The target is a type II toxin-antitoxin system RelE/ParE family toxin from Sphingomonas.

Target sequence: MRLVFSRPAANDLREIDHWIAHDNPSRAATFVRELRSACRDLLAFPKAYPVDPRYLPIEIHRRSHGRYVIFYRIGQDRLTIIGIVHSARDSGTILAPRLA

Starting nanobody, numbered sequentially along the chain: QVQLQESGGGLVQAGGSLRLSCAASGGIGSNYMIGWFRQAPGKEREFVAASSWSGGTTYYADSVRGRFTISRDNAKNTVYLEMNSLKPEDTAVYYCAATNLYLDAEGDWSSKHFWGQGTQVTVSS

Computed backbone of the complex, before any changes:
Amino acid sequence: MRLVFSRPAANDLREIDHWIAHDNPSRAATFVRELRSACRDLLAFPKAYPVDPRYLPIEIHRRSHGRYVIFYRIGQDRLTIIGIVHSARDSGTILAPRLA
Amino acid sequence: QVQLQESGGGLVQAGGSLRLSCAASGGIGSNYMIGWFRQAPGKEREFVAASSWSGGTTYYADSVRGRFTISRDNAKNTVYLEMNSLKPEDTAVYYCAATNLYLDAEGDWSSKHFWGQGTQVTVSS
């Protein structure tokens, strides 16, 4: 199974990096590495984290990492990161256009 | 060549405890993650618990949280599952699983899974 970042999810990581680096560049670098490692670790046991019922019948899994939530889909040969969204934001509004 | 051997299964009364062991051989390295799955008769295999190598982080299914503890001895390449307050619903074949996380030839993260033969746990009323 291969890890894939969707284009919007890759952009989410860049925005998180930029947002944190404004005040703390070294923490931005370490936190983005933590998020990437959390995404990589999903490959080990993809079904360990719950499905978010808001997106059914599309099975979108969610995993928290700090104040961010990683949203992903499990395909036959790919695990796709759909988004990485701050827990204070409305992920339903943010993710809906990515799933159309 | 990764080989996994479970042990410690058996018959136990409800409320009792068991400790499962999973010995890994054949090139388990620091990039491996190890976990436990179970399959009851007529049911799909379900996740129980896992230990992440990279952060020492543990993961539990909701049905076992607070009752089961996963631990890992990296020097011995052995993973343990301490099962307490056992219920008849915990009756299943318990499988050890290992996952190698690696960069493939295209530079993408990929995974490869290895499974043990399983060990029977039976919880009687």
């Amino acid at each position: 199974m291969r890890l894939v970042f969707s284009r919007p999810a890759a952009n989410d990581l860049r925005e998180i990096d930029h947002w944190i680096a404004h005040d703390n560049p070294s923490r931005a670098a370490t936190f983005v590495r933590e998020l990437r490692s959390a995404c990589r670790d999903l490959l080990a046991f993809p079904k360990a984290y719950p499905v978010d019922p808001r997106y059914l019948p599309i099975e979108i899994h969610r995993r928290s990492h700090g104040r961010y939530v990683i949203f992903y889909r499990i395909g036959q040969d790919r695990l796709t990161i759909i988004g990485i969204v701050h827990s204070a934001r409305d992920s339903g509004t943010i993710l809906a256009p990515r799933l159309a | 060549q990764v080989q996994l051997q479970e042990s410690g299964g058996g018959l136990v009364q409800a409320g009792g405890s068991l400790r499962l062991s999973c010995a890994a051989s054949g090139g388990i390295g620091s990039n491996y993650m190890i976990g436990w799955f179970r399959q009851a008769p007529g049911k799909e295999r379900e996740f129980v618990a896992a230990s992440s190598w990279s952060g020492g982080t543990t993961y539990y299914a909701d049905s076992v949280r607070g009752r089961f503890t996963i631990s890992r001895d990296n020097a011995k390449n052995t993973v343990y599952l301490e099962m307490n307050s056992l219920k008849p619903e915990d009756t299943a074949v318990y499988y050890c699983a290992a996952t190698n996380l690696y960069l493939d030839a295209e530079g993408d993260w990929s995974s490869k899974h290895f499974w043990g033969q399983g060990t029977q746990v039976t919880v009687s009323s």

All structures and binding outcomes here are computed predictions, not laboratory measurements.

## Round 1: Position 50

Mutating alanine 50 to phenylalanine in CDR2 improves predicted binding, and this design becomes the reference for the next round. Alanine touches only target Phe45, whereas the ring also reaches Ala48 and Tyr49, probably covering this hydrophobic patch more fully.

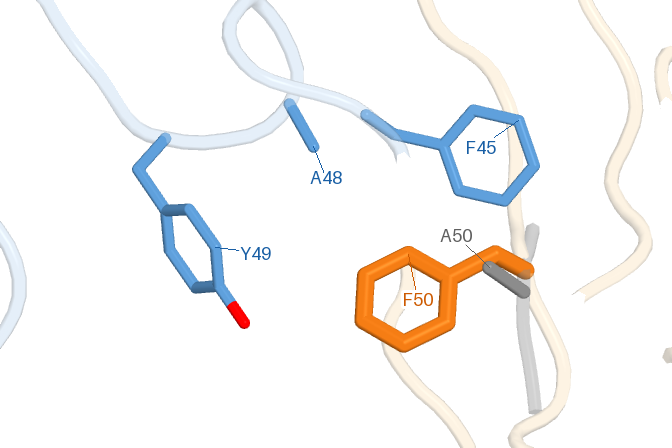
Alanine 50 to phenylalanine, with the old side chain gray, the new one orange, and target Phe45, Ala48 and Tyr49 blue. Throughout, dashed lines are the polar contacts of just the one model drawn; the discussion ignores those that don't recur across predictions.

## Round 2: Position 108

Changing aspartate 108 to glutamate in CDR3 leaves predicted binding unchanged, so aspartate stays. Either acid lies against target Arg2, and the extra length adds no contact. Binder Phe50 loses touch with target Tyr49.

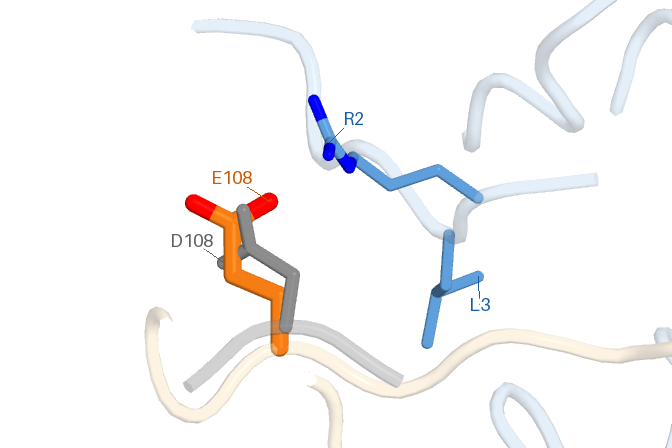
Aspartate 108 to glutamate, beside target Arg2 and Leu3.

## Round 3: Position 109

With tryptophan 109 to tyrosine in CDR3, the design ranks far lower and is dropped. Trp109 rests against target Leu3 and Arg40, and its backbone hydrogen-bonds to that of Leu3. The mutant cannot be placed reliably on the target, suggesting that the large indole helps seat CDR3.

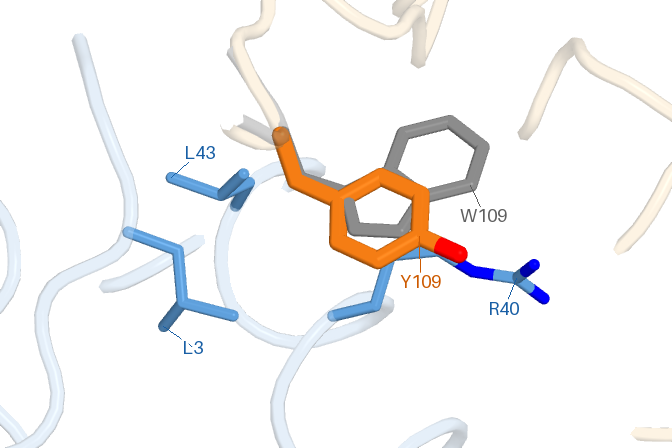
Tryptophan 109 to tyrosine, with target Leu3, Arg40 and Leu43.

## Round 4: Positions 109 and 110

Together, tryptophan 109 to aspartate and serine 110 to histidine sharply reduce predicted binding, and neither is kept. Again no dependable complex emerges. Binder Ser110 only grazes target Met1, Arg2 and Leu43, so losing the tryptophan is the likelier cause, though the effects are not separated.

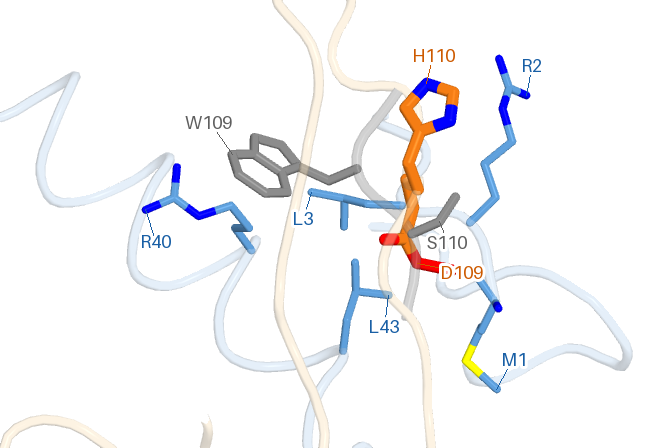
Tryptophan 109 to aspartate and serine 110 to histidine, near target Met1, Arg2, Leu3, Arg40 and Leu43.

## Round 5: Positions 50 and 111

Pairing phenylalanine 50 to glutamine with serine 111 to proline ranks worse, and the reference stands. Gln50 trades the ring's packing for a hydrogen bond to target Tyr49. In CDR3, Ser111 hydrogen-bonds to the backbones of target Met1 and Leu43; proline, with neither an amide hydrogen nor a hydroxyl, loses both bonds. Binder Trp109 also loses its backbone bond to target Leu3. Either mutation could be responsible.

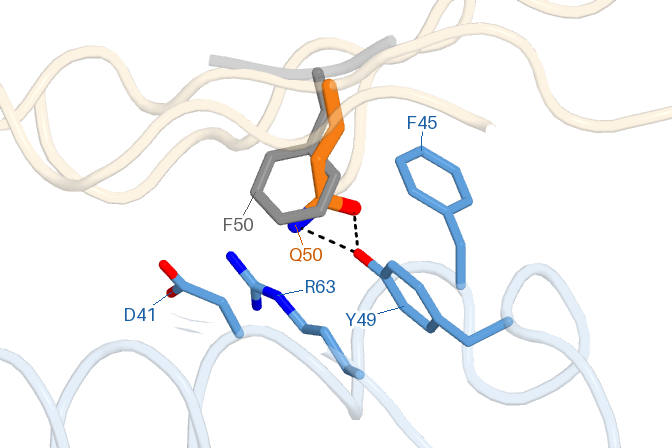
Phenylalanine 50 to glutamine, with the old binder overlaid on the new pose, near target Asp41, Phe45, Tyr49 and Arg63.

## Round 6: Position 101

Leucine 101 to isoleucine in CDR3 ranks higher and is carried forward. In the reference, leucine contacts Leu43 and Ala44 on the target helix. Isoleucine adds target Arg40, while binder Asp108 gains a salt bridge to target Arg2. Branching nearer the backbone may fit this surface better.

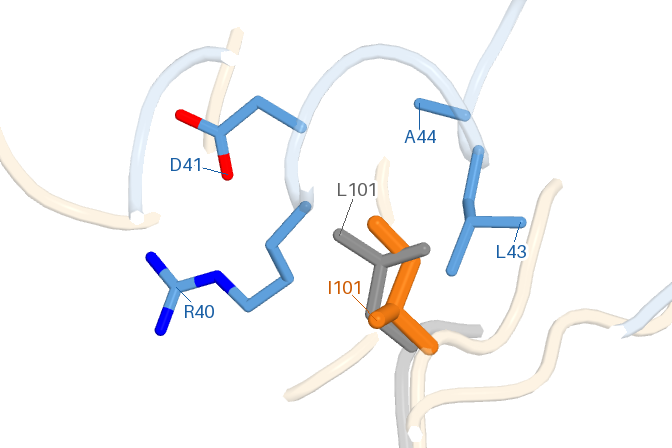
Leucine 101 to isoleucine, beside target Arg40, Asp41, Leu43 and Ala44.

## Round 7: Position 52

Mutating serine 52 to arginine in CDR2 improves predicted binding and gives a new reference. Serine has no consistent partner, while arginine forms a salt bridge with target Asp41. Other contacts shift too: binder Met33 gains target Asp41, and binder Tyr59 loses target Ala48 and Tyr49. The bridge itself therefore need not explain the gain.

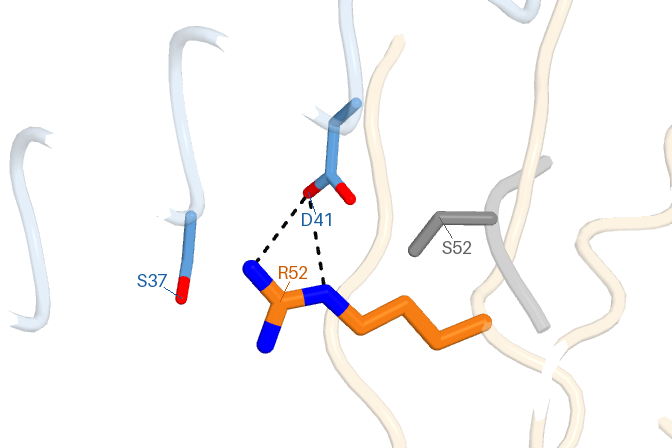
Serine 52 to arginine, with target Ser37 and Asp41.

## Round 8: Position 33

Methionine 33 to phenylalanine in CDR1 ranks better and joins the reference. Both side chains touch target Asp41, Ala44 and Phe45, but a rigid ring may organize the neighboring aromatics better. Binder Phe50 exchanges target Ala44 for Ala48 and Tyr49, and binder Tyr59 regains target Ala48.

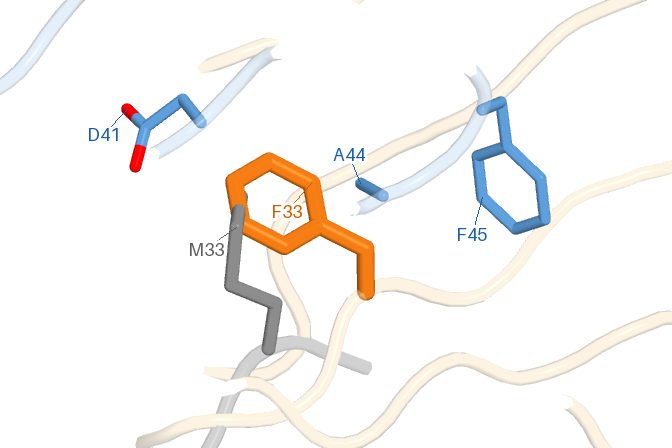
Methionine 33 to phenylalanine, against target Asp41, Ala44 and Phe45.

## Round 9: Position 97

Changing alanine 97 to aspartate at the base of CDR3 reduces predicted binding, so alanine remains. Its contact with target Phe45 disappears, as does that of binder Phe37. A charge probably suits this hydrophobic spot poorly, and a new salt bridge from binder Glu44 to target Lys47 does not compensate.

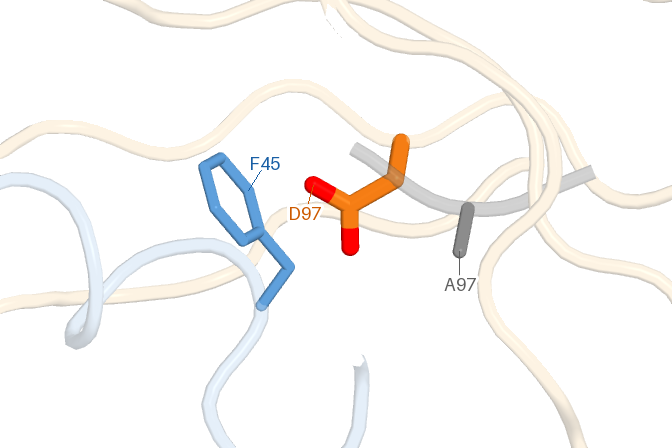
Alanine 97 to aspartate, near target Phe45.

## Round 10: Positions 98 and 113

Alanine 98 to valine plus histidine 113 to serine, both in CDR3, ranks about level and is not adopted. Residue 98 only brushes target Phe45 either way. Ser113 gives up histidine's hydrogen bond to the target Ala44 backbone, perhaps offset by new contacts from binder Thr99 and Ser111 to target Phe45 and Leu43, respectively.

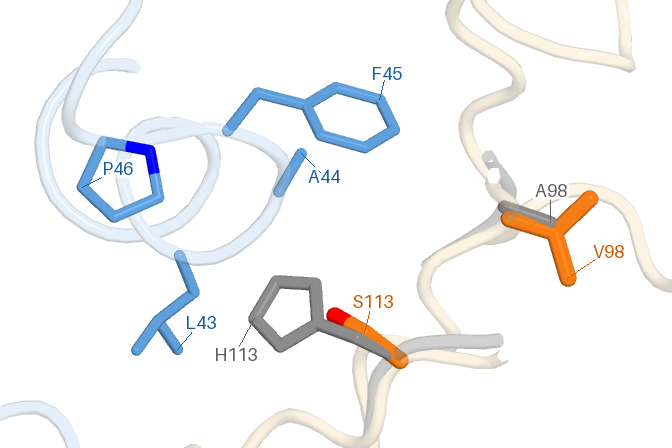
Histidine 113 to serine and alanine 98 to valine, with target Leu43, Ala44, Phe45 and Pro46.

## Round 11: Positions 33 and 59

With phenylalanine 33 to alanine and tyrosine 59 to phenylalanine, the design ranks lower and is set aside. Phe59 keeps tyrosine's contacts with target Ala48 and Tyr49, but Ala33 hardly reaches the helix that the ring covered. That points to position 33, without isolating it.

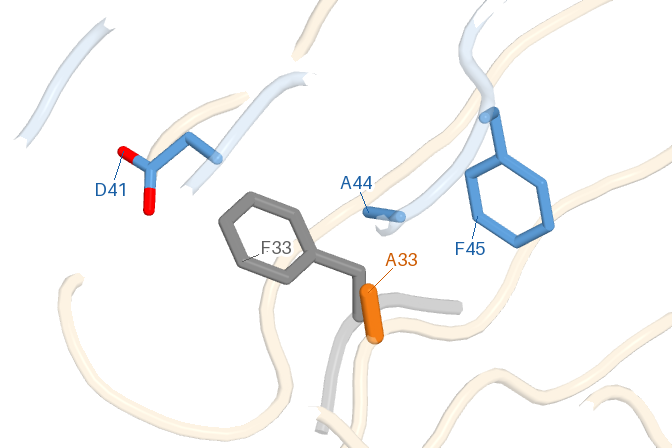
Phenylalanine 33 to alanine, beside target Asp41, Ala44 and Phe45.

## Round 12: Position 52

After mutating arginine 52 to lysine, predicted binding is unchanged, and arginine is retained. Each forms a salt bridge with target Asp41 while sitting near the like charge of target Arg40, so attraction and repulsion may partly cancel.

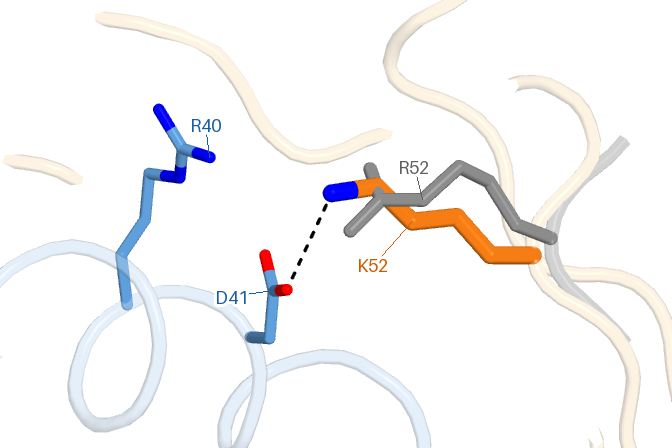
Arginine 52 to lysine, near target Arg40 and Asp41.

## Round 13: Positions 35 and 97

Combining glycine 35 to tryptophan in CDR1 with alanine 97 to leucine ranks far worse, and both are discarded. Glycine scarcely meets target Phe45, whereas tryptophan reaches Phe45, Ala48 and Tyr49, and leucine keeps alanine's contact with Phe45. However, the binder shifts, and its Phe33 and Phe50 lose that target ring. The added bulk probably overfills the space around it.

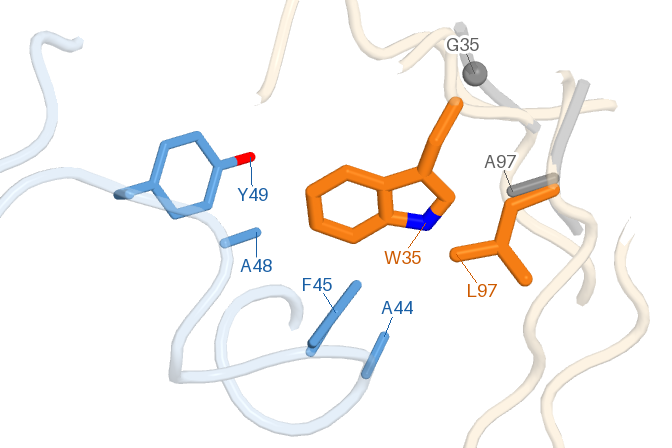
Glycine 35 to tryptophan and alanine 97 to leucine, with the old binder overlaid on the new pose, near target Ala44, Phe45, Ala48 and Tyr49.

## Round 14: Positions 52 and 111

Arginine 52 to histidine with serine 111 to methionine greatly reduces predicted binding, so the reference holds. His52 loses the bridge to target Asp41. Met111 keeps the backbone bond to target Met1 and adds packing there, but binder Phe37 and Phe50 lose contacts on the hydrophobic patch. Crowding at 111 is plausible, though this pair cannot establish it.

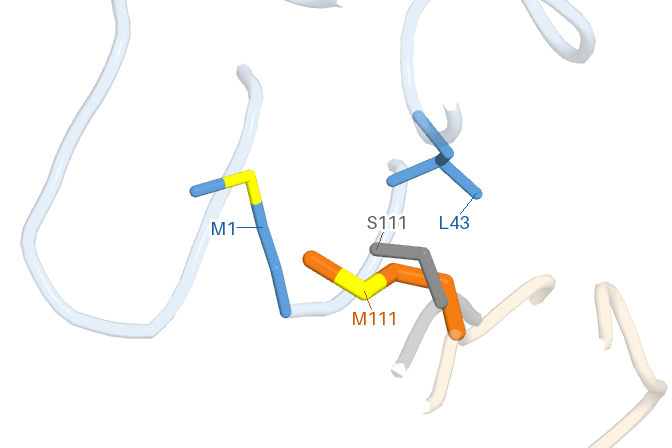
Serine 111 to methionine, with target Met1 and Leu43.

## Round 15: Position 111

On its own, serine 111 to valine ranks far lower and is rejected. Valine still touches target Leu43 but loses the backbone bond to target Met1. Binder Trp109 and His113 also lose their bonds to the target backbone, suggesting that a bulkier residue here unseats this stretch of CDR3.

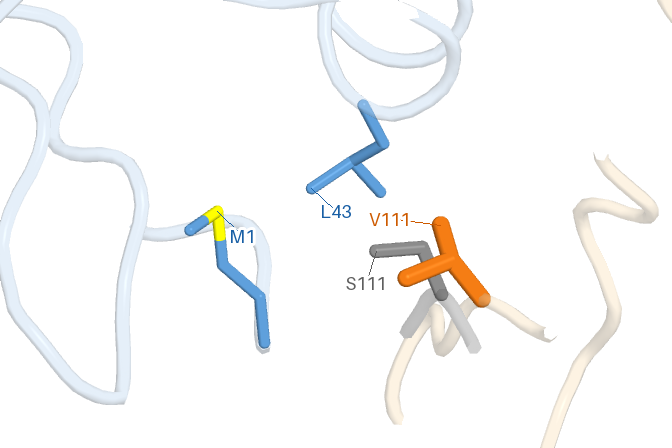
Serine 111 to valine, beside target Met1 and Leu43.

## Round 16: Position 52

Mutating arginine 52 to glycine leaves predicted binding about the same, and arginine stays. The salt bridge to target Asp41 goes, along with the nearness to positive Arg40. The bridge thus appears dispensable, and the contacts do not explain arginine's earlier advantage over serine.

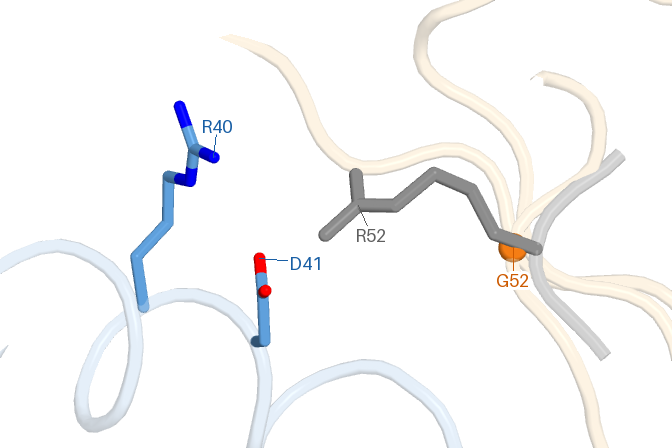
Arginine 52 to glycine, with target Arg40 and Asp41.

## Round 17: Positions 34 and 50

With isoleucine 34 to glutamine and phenylalanine 50 to tyrosine, predicted binding is improved, and both enter the reference. Tyr50 gives up target Ala48 but stays against Phe45 and Tyr49, adding a hydrogen bond to the latter. Residue 34, in CDR1, only skims target Phe45 in either form. The new bond is a plausible cause, but neither mutation is tested alone.

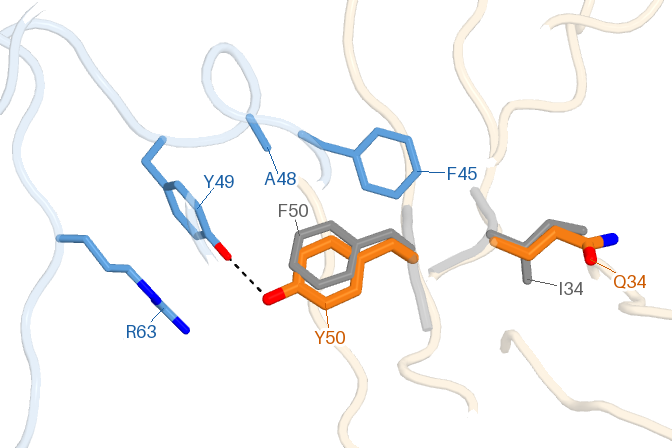
Phenylalanine 50 to tyrosine and isoleucine 34 to glutamine, near target Phe45, Ala48, Tyr49 and Arg63.

## Round 18: Position 108

Aspartate 108 to glycine ranks level with the reference and is not kept. Packing and a salt bridge with target Arg2 are lost, but binder Glu106 takes up a bridge to that arginine, suggesting that nearby acids can substitute for each other.

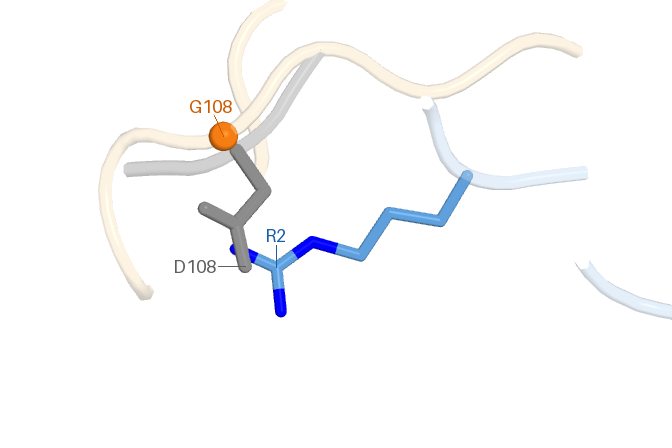
Aspartate 108 to glycine, beside target Arg2.

## What the predictions favor

The best design, from round 17, ranks far higher than the start and has a confidently predicted interface. Its new residues are Phe33, Gln34, Tyr50, Arg52 and Ile101.

Final sequence: QVQLQESGGGLVQAGGSLRLSCAASGGIGSNYFQGWFRQAPGKEREFVAYSRWSGGTTYYADSVRGRFTISRDNAKNTVYLEMNSLKPEDTAVYYCAATNIYLDAEGDWSSKHFWGQGTQVTVSS

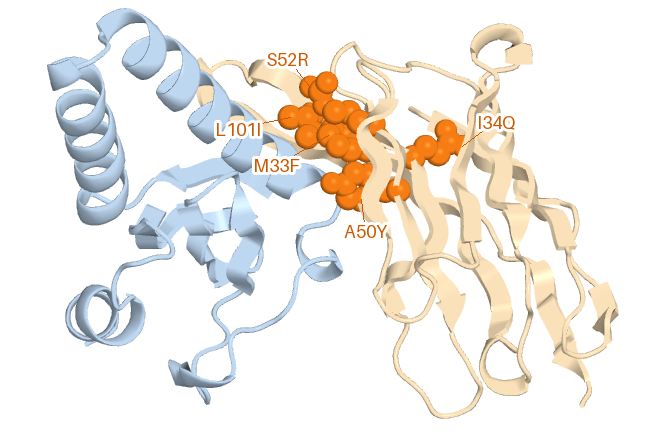
The final complex, with the target pale blue, the binder pale orange and side chains that differ from the start as orange spheres.

The predictions favor an aromatic cradle around target Phe45, Ala48 and Tyr49, made by rings at binder positions 33 and 50 alongside Phe37, Phe47 and Tyr59. Small, uncharged residues at binder positions 35 and 97 appear to leave room for the target ring, and isoleucine at 101 suits the adjacent target helix.

They also favor backbone pairing between CDR3 and target Met1 and Leu3, with tryptophan at binder position 109 and a small serine at 111. The salt bridges from binder positions 52 and 108 seem to matter less, since both sites tolerate glycine. To preserve predicted binding, avoid replacing Trp109, enlarging Ser111 or charging position 97. Paired mutations also warn against removing the rings at 33 and 50 or adding bulk at 35 and 97.